# Tuning a minibinder against a bacterial ferredoxin

Target, a bacterial ferredoxin or one domain of it: MSYYQHHAFICCNQRAEGETCCNALGASELMAYAKDKVAAAKRNGPGQVRINKAGCLGRCDNGPVMVVYPEETWYTFLDKSDIDEIVEEHLIHGRIVERLKI

Starting binder, 88 residues: KKKLLAFLYMAQEYMHHAIPVLENGGDDVTYEQIFGNDDDPDDNEYEKYIKKMIKNIIEGLSSKEERLQALKSMKDNFAKLIEALENQ

The two are predicted to dock like this:
């Protein structure tokens, strides 16, 4: 059992000083976009959908990753369109997005 | 009562996330690897306290094994409390 219906931890891969790949992909921007999308769907209330910032989750060799609970599904993502699909399919409707699974 | 269960469930979720990060790393895993560098403005008071408890474990112990034992033990103890409260 869990408090949130779906709880996502998004890797905001932060390398100090001069790191350019994270800035080019906008990991923090994609996280903010995901939070805004959940709020626009009115699913960010108590016990509903929670999105958290995380650091390096140990799987960042292939770009940005997130993990979604309770299923413990790991995703990679590159852009807002990937975020749209994960939020709509998994966070809101509980359907796993197989094409992004890692 | 109901607030205690909410706290225990939230604590379970944050510890459940933290444990794999520790398992996949070594003695040098930091709190920031688990939850990032900045405070989350969306954290409620329970989530702030839970993250502080995890931070204290990470920074108060020096080995991966000690940190995992502490987190797993606390997670297990909280699960037992949830079960007891729900069986009343």
């Amino acid at each position: 059992m869990s408090y949130y219906q779906h709880h996502a931890f998004i890797c905001c891969n932060q390398r100090a000083e001069g790191e350019t790949c994270c800035n080019a992909l906008g990991a923090s921007e994609l996280m903010a976009y995901a939070k805004d999308k959940v709020a626009a769907a009115k699913r960010n209330g108590p016990g509903q959908v929670r999105i958290n910032k995380a650091g390096c989750l140990g799987r960042c060799d292939n770009g940005p990753v997130m993990v979604v609970y309770p299923e413990e599904t790991w995703y990679t993502f590159l852009d807002k369109s990937d975020i749209d699909e994960i939020v709509e399919e998994h966070l809101i409707h509980g359907r796993i997005v197989e094409r992004l699974k890692i | 009562k109901k607030k205690l269960l909410a706290f225990l469930y939230m604590a379970q979720e944050y510890m459940h996330h933290a444990i794999p990060v520790l398992e996949n790393g070594g003695d040098d895993v930091t709190y920031e690897q688990i939850f990032g560098n900045d405070d989350d403005p969306d954290d409620n008071e329970y989530e702030k306290y839970i993250k502080k408890m995890i931070k204290n474990i990470i920074e108060g112990l020096s080995s991966k094994e000690e940190r995992l034992q502490a987190l797993k033990s606390m997670k297990d103890n909280f699960a037992k409390l949830i079960e007891a409260l729900e069986n009343q």

In the starting model, binder helix 1 lay against the target's N-terminal tail (Met1 to Tyr4) and a strand surface carrying His7, Phe9, Asn52, Tyr69 and Glu72. Helix 2 met target Phe9 and the loop at Gly55. An acidic binder loop and helix 3 faced the target's basic Lys35, Arg50 and Lys53.

All structures and binding effects here were predicted by computation, and none was measured. Each mutant was compared with its parent sequence, the best design up to that point.

## The target's N-terminal tail and Arg50

Y9K+D39P gave a predicted gain and became the parent sequence. In helix 1, binder Tyr9 had rested against target Met1, Ser2 and Tyr3, and lysine kept only Ser2 and Tyr3. In the binder loop, Asp39 had no lasting partner, while Pro39 grazed target Lys53. Binder Gln33 and Ile34 gained backbone hydrogen bonds to target Cys56 and Gly55, and binder Asp38 traded its salt bridge with Lys53 for a backbone hydrogen bond. Proline may have stiffened the loop in a useful shape, but neither mutation was tested alone.

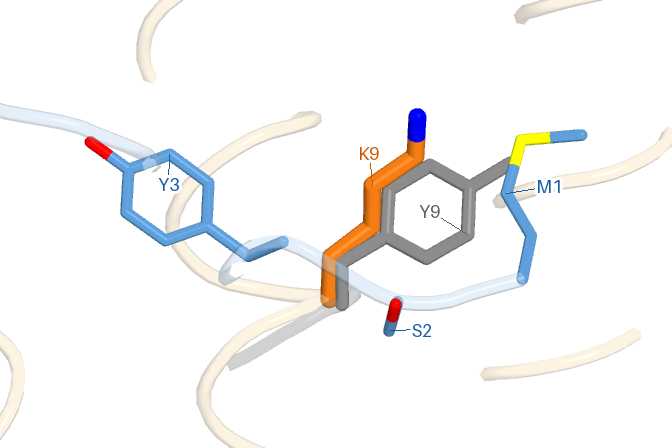
Y9K beside target Met1, Ser2 and Tyr3, with the old side chain gray, the new one orange and target residues blue. Throughout, dashed lines are the polar contacts of just the one model drawn; the text counts only contacts that most of the models share.

Predicted affinity was lower with K9E+M10I, so the parent sequence stood. Glu9 only brushed target Tyr3, where lysine had lain along both Ser2 and Tyr3. Ile10 packed against Tyr3 as methionine had. Hydrogen bonds from the binder backbone to target Cys56 and Arg50 also disappeared. Glutamate's shorter hydrocarbon stretch may have covered the tail less well, although placing a β-branched isoleucine in the helix could also have mattered.

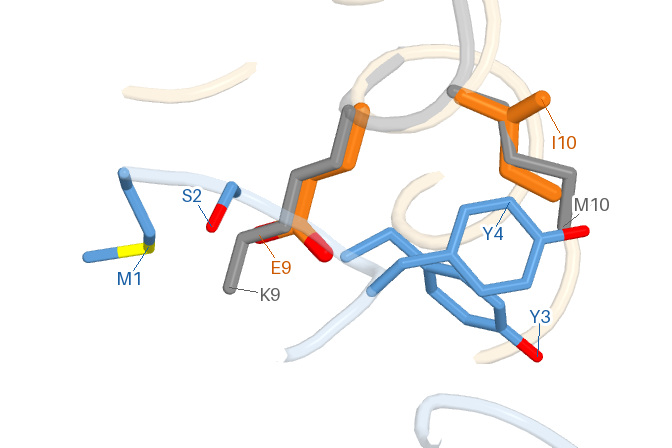
K9E+M10I next to target Met1, Ser2, Tyr3 and Tyr4.

N37A+E47D produced a large predicted loss and was dropped. Binder Asn37 had only skimmed target Asn13, and alanine made no lasting contact. In helix 3, Glu47 had both hydrogen-bonded to target Tyr4 and formed a salt bridge with Arg50. Aspartate, one methylene shorter, kept only the bridge. Binder Asp40 also lost its bridge to Arg50, and contacts with target Ser2 and Gly55 fell away. Insufficient reach at position 47 is a plausible cause, though N37A may have contributed.

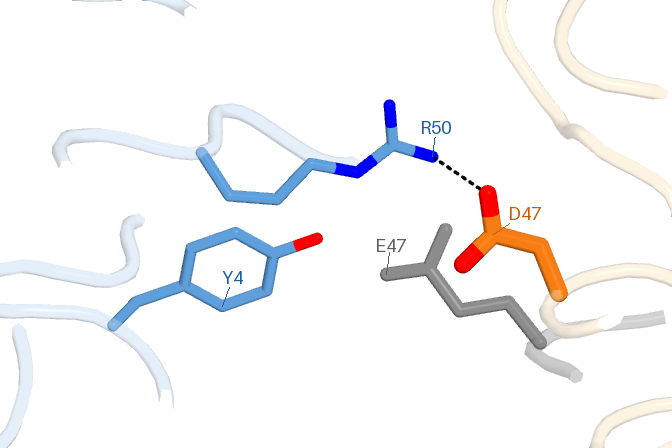
E47D with target Tyr4 and Arg50.

## The strand surface and the Gly55 loop

Y14F was predicted to weaken binding and was not kept. Phenylalanine at this helix 1 position still packed against target His7, Phe9 and Asn52, but it could not make tyrosine's hydrogen bond to Asn52. Binder Lys51 lost its bond to Asn52 too, while binder Asp43 gained one. Since the mutation removed only a hydroxyl, this partly polar site appeared to favor a ring that could also hydrogen-bond.

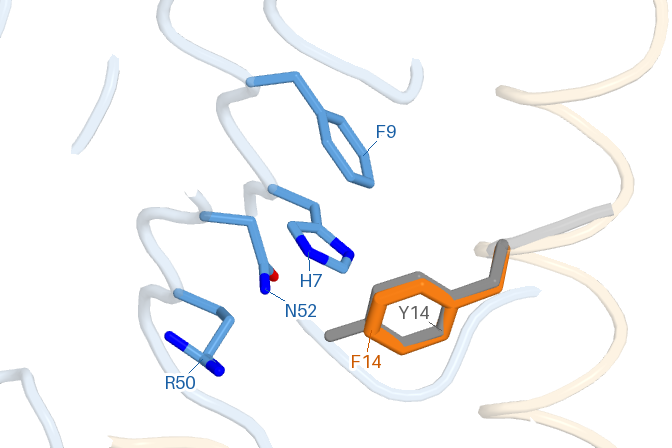
Y14F among target His7, Phe9, Arg50 and Asn52.

With P20V the modelled interface improved, and this mutant became the parent sequence. Binder Pro20 had made no persistent contact, whereas valine settled against target Tyr69, Glu72 and Trp74. Nearby, binder His17 gained a hydrogen bond to Tyr69, although some backbone bonds to target Gly55, Cys56 and Arg50 were lost. Valine probably helped by covering aromatic surface. Removing proline, which lacks the backbone NH used in helical hydrogen bonding, may also have steadied helix 1.

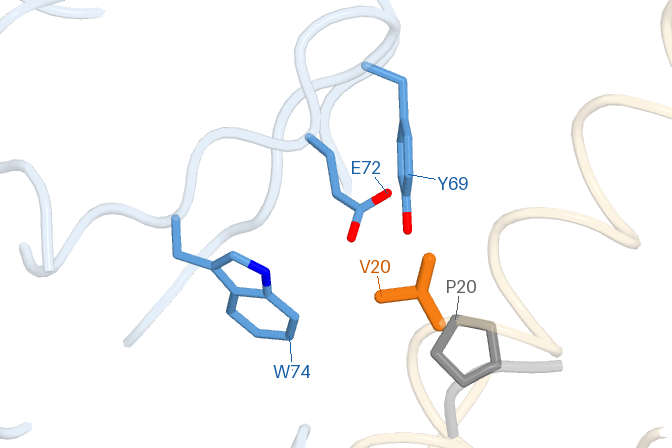
P20V with target Tyr69, Glu72 and Trp74.

I34V+F35Y left predicted affinity about the same, and the parent sequence was retained. In helix 2, Ile34 had lightly touched target Phe9 and the stretch from Lys53 to Gly55, and the smaller valine no longer reached Phe9. Binder Tyr35 leaned on Phe9 just as phenylalanine had, with no new hydrogen bond to the target from its hydroxyl.

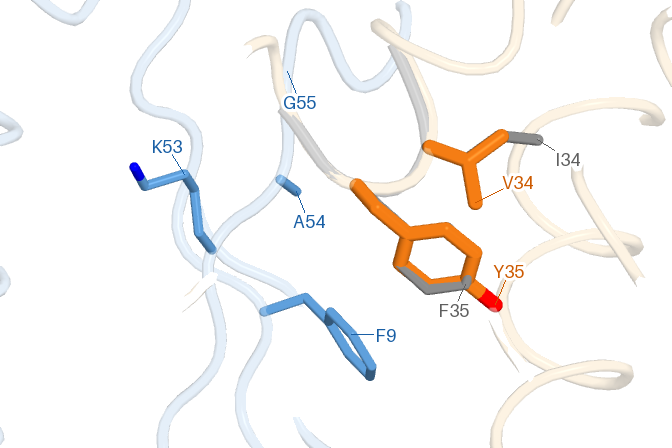
I34V+F35Y near target Phe9, Lys53, Ala54 and Gly55.

The modelled interface deteriorated with I34L+K51H, which was discarded. Leu34 made the same glancing contacts as isoleucine. In helix 3, Lys51 had hydrogen-bonded to target Asn52 while sitting near the like charge of Arg50, and histidine engaged neither. Elsewhere, binder Asp38 regained its salt bridge with target Lys53, while binder Asp40 stopped packing there. Losing the Asn52 bond may have cost more than relieving the repulsion returned, but leucine's share could not be separated.

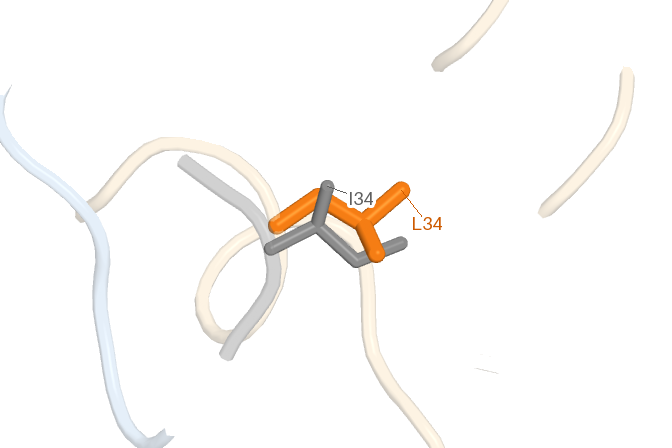
I34L, with no target residue near enough to be drawn.

Q33D+I34M was predicted to strengthen binding and was carried forward as the parent sequence. Binder Asp33 kept the backbone hydrogen bond to target Gly55 and the packing against Cys56, but lost glutamine's hydrogen bond to the Cys56 backbone. Met34 skimmed the same target residues as isoleucine. The contacts did not explain the gain or show which mutation produced it.

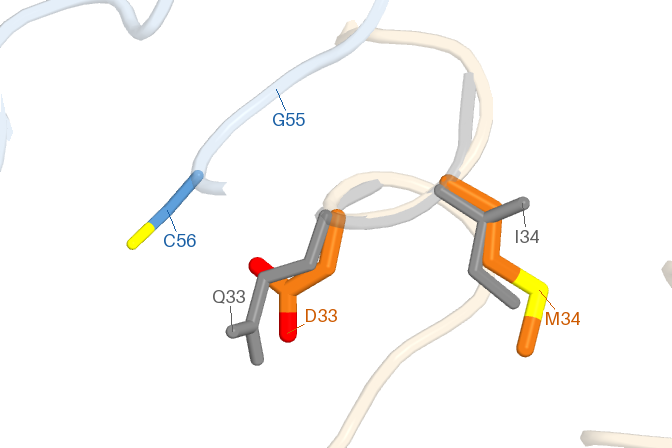
Q33D+I34M beside target Gly55 and Cys56.

E13G+H16Q made no appreciable difference to predicted binding and was not adopted. In helix 1, Glu13 had packed against target Ser2 and Tyr3 and hydrogen-bonded to His7 and the backbone of Tyr3 and Tyr4. Glycine merely grazed Ser2. Binder Gln16 stayed against target Tyr69 but lacked histidine's bond to Glu72. Other contacts shifted, and a new backbone hydrogen bond between binder Lys9 and target Tyr3 may have compensated. A well-connected side chain in a model is therefore not necessarily indispensable.

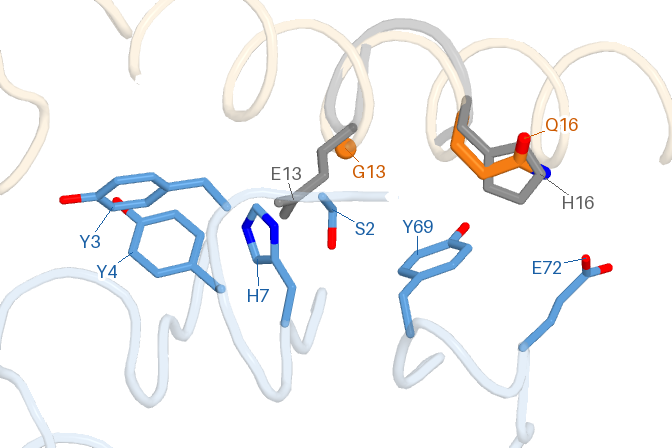
E13G+H16Q with target Ser2, Tyr3, Tyr4, His7, Tyr69 and Glu72.

F35W brought a predicted loss, so Phe35 stayed. Tryptophan still rested on target Phe9, and binder Asn24 even gained a hydrogen bond to the backbone of target Leu57, leaving no obvious explanation in the contacts. Since tyrosine had been tolerated alongside I34V, the bulkier indole may simply have fitted less comfortably than a single ring.

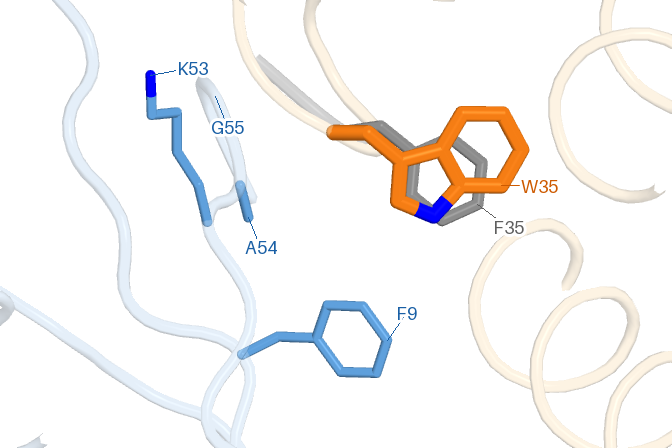
F35W near target Phe9, Lys53, Ala54 and Gly55.

Predicted affinity was essentially unchanged by V20I+E86K, and neither mutation was kept. In this parent sequence, Val20 lay against target Tyr69 and Trp74, while isoleucine lay against Glu72 and Trp74. In helix 4, Lys86 reached target Met1, where glutamate had had no stable partner. The extra carbon at position 20 seemed to shift the packing without extending it.

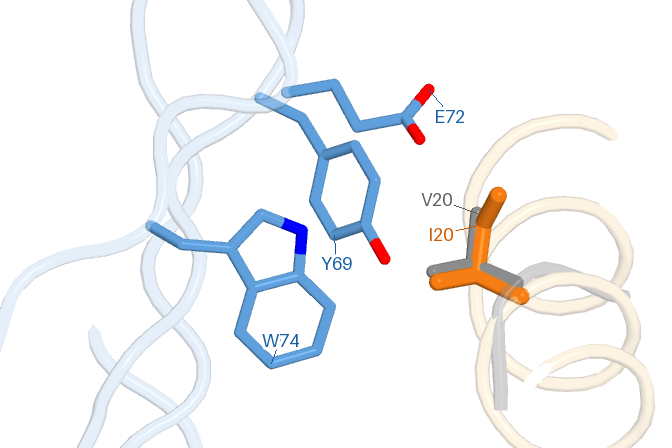
V20I beside target Tyr69, Glu72 and Trp74.

## The basic patch and the site around His7

D43Q lowered predicted affinity and was set aside. Asp43, in the binder loop, had formed a salt bridge with target Arg50, which neutral glutamine only brushed. As a single mutation, this was good evidence for aspartate here, probably because of its charge, although glutamine is also longer.

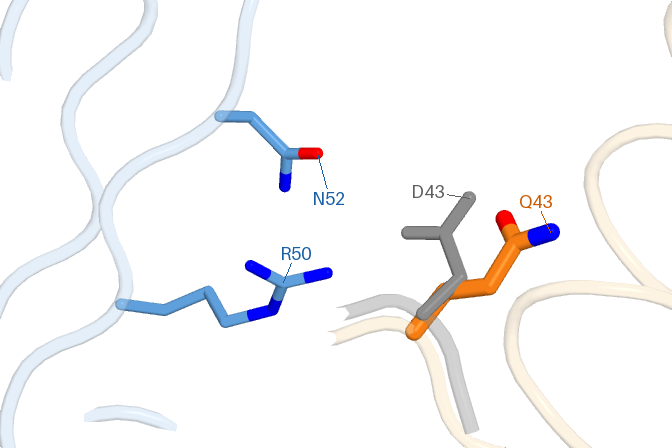
D43Q with target Arg50 and Asn52.

E13R+N37L was predicted to weaken binding, leaving the parent sequence in place. Binder Arg13 hydrogen-bonded to target Ser2 and lay against His7 and Tyr69, but gave up glutamate's bonds to His7 and the tail backbone. Leu37, like asparagine, scarcely met target Gln14. Hydrogen bonds from binder Asp40 to target Lys53 and from binder Lys51 to target Asn52 were also lost.

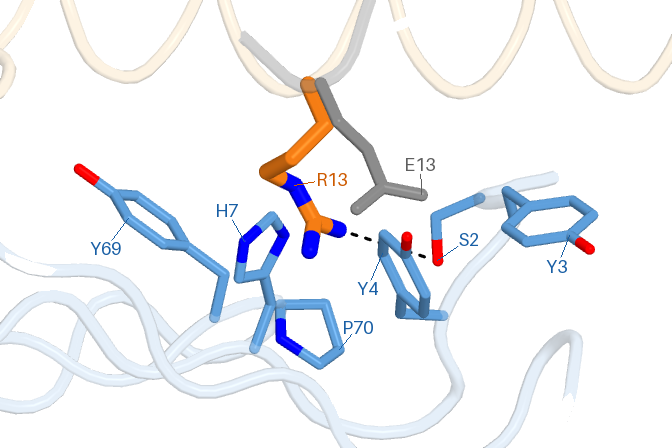
E13R among target Ser2, Tyr3, Tyr4, His7, Tyr69 and Pro70.

For E13R+E32K, the result was a predicted loss, and it was dropped too. Arg13 made the same contacts as in the previous mutant, and binder Lys51 again lost target Asn52. Lys32 preserved glutamate's backbone bond to target Gly55. Arginine was thus the common suspect, though never tested alone. Glycine had shed the same Glu13 bonds without a net penalty in E13G+H16Q, so arginine's bulk or positive charge was a likelier problem than those missing bonds alone.

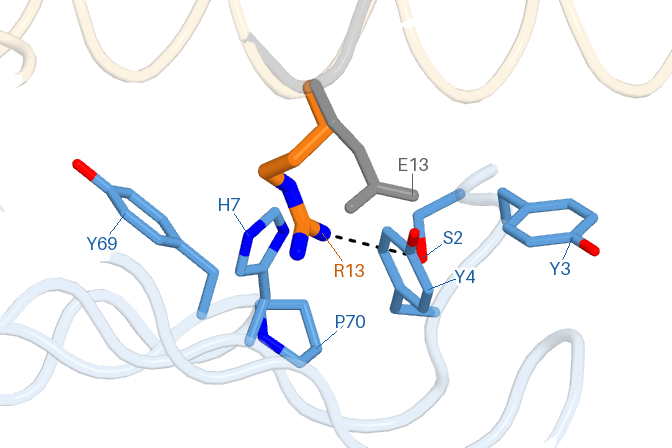
E13R in this mutant, with target Ser2 to Tyr4, His7, Tyr69 and Pro70.

With D38N+D43E the modelled interface deteriorated, so both aspartates were retained. Binder Asn38 kept the backbone hydrogen bond to target Lys53, but Glu43 hardly touched Arg50 despite its negative charge. Binder Asp42 replaced Asp40 as a partner of Arg50, and binder Glu47 lost its bond to target Tyr4. Together with D43Q, this suggested that side-chain length mattered at position 43, with the caveat that D38N also removed a charge.

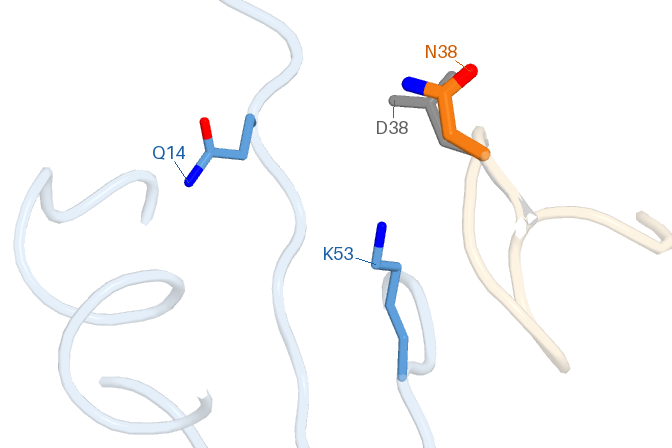
D38N near target Gln14 and Lys53.

V21L+D42W had lower predicted affinity and was not carried forward. In helix 1, Leu21 packed against target Leu57, which valine had only grazed. In the loop, Trp42 lay against target Lys35 and Arg50 at the expense of aspartate's salt bridge to Lys35. Binder Val20 lost contact with target Trp74, and binder Asp38 lost its bond to Lys53. The added packing apparently did not repay these losses, and either mutation could have been responsible.

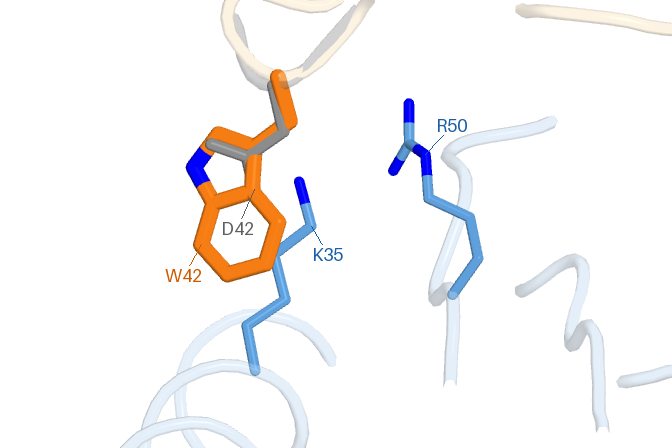
D42W with target Lys35 and Arg50.

## The interface as a whole

The best design carried Y9K+P20V+Q33D+I34M+D39P. It showed a large predicted gain over the start, and its interface was modelled with confidence.

Final binder: KKKLLAFLKMAQEYMHHAIVVLENGGDDVTYEDMFGNDPDPDDNEYEKYIKKMIKNIIEGLSSKEERLQALKSMKDNFAKLIEALENQ

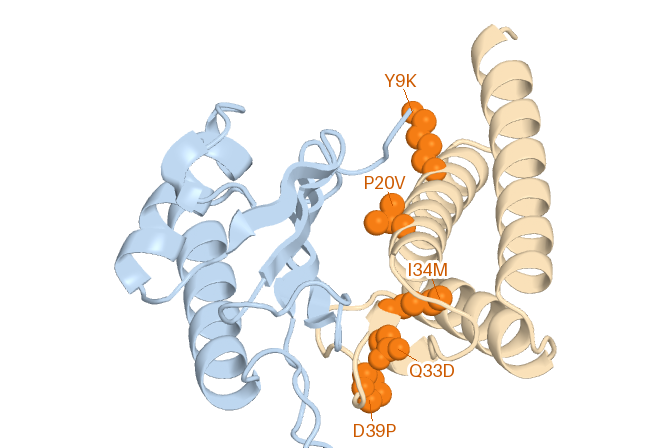
The final complex, with the target pale blue, the binder pale orange and side chains that differ from the start as orange spheres.

On the target's strands, the predictions favored moderately sized packing groups. Binder Tyr14 offered a ring to target His7 and Phe9 and a hydroxyl to Asn52. Binder position 35 suited a single aromatic ring against Phe9, and position 20 suited valine, or perhaps isoleucine, against target Trp74. P20V was the only gain traced to a single mutation. Lys9 with Pro39, and Asp33 with Met34, were favored as pairs, and helix 2 held target Gly55 through its backbone.

Opposite target Lys35 and Arg50, the predictions favored acidic side chains of suitable length. Binder Asp43 had the clearest support, Asp42 and Glu47 were supported by paired mutations, and Asp40 by its contacts alone. Binder Lys51 also appeared worth keeping for its bond to target Asn52.

The predictions argued against phenylalanine at binder position 14, tryptophan at 35 and glutamine at 43. Less certainly, because these came with other mutations, they disfavored glutamate at 9 or 43, arginine at 13, tryptophan at 42 and a shortened acid at 47.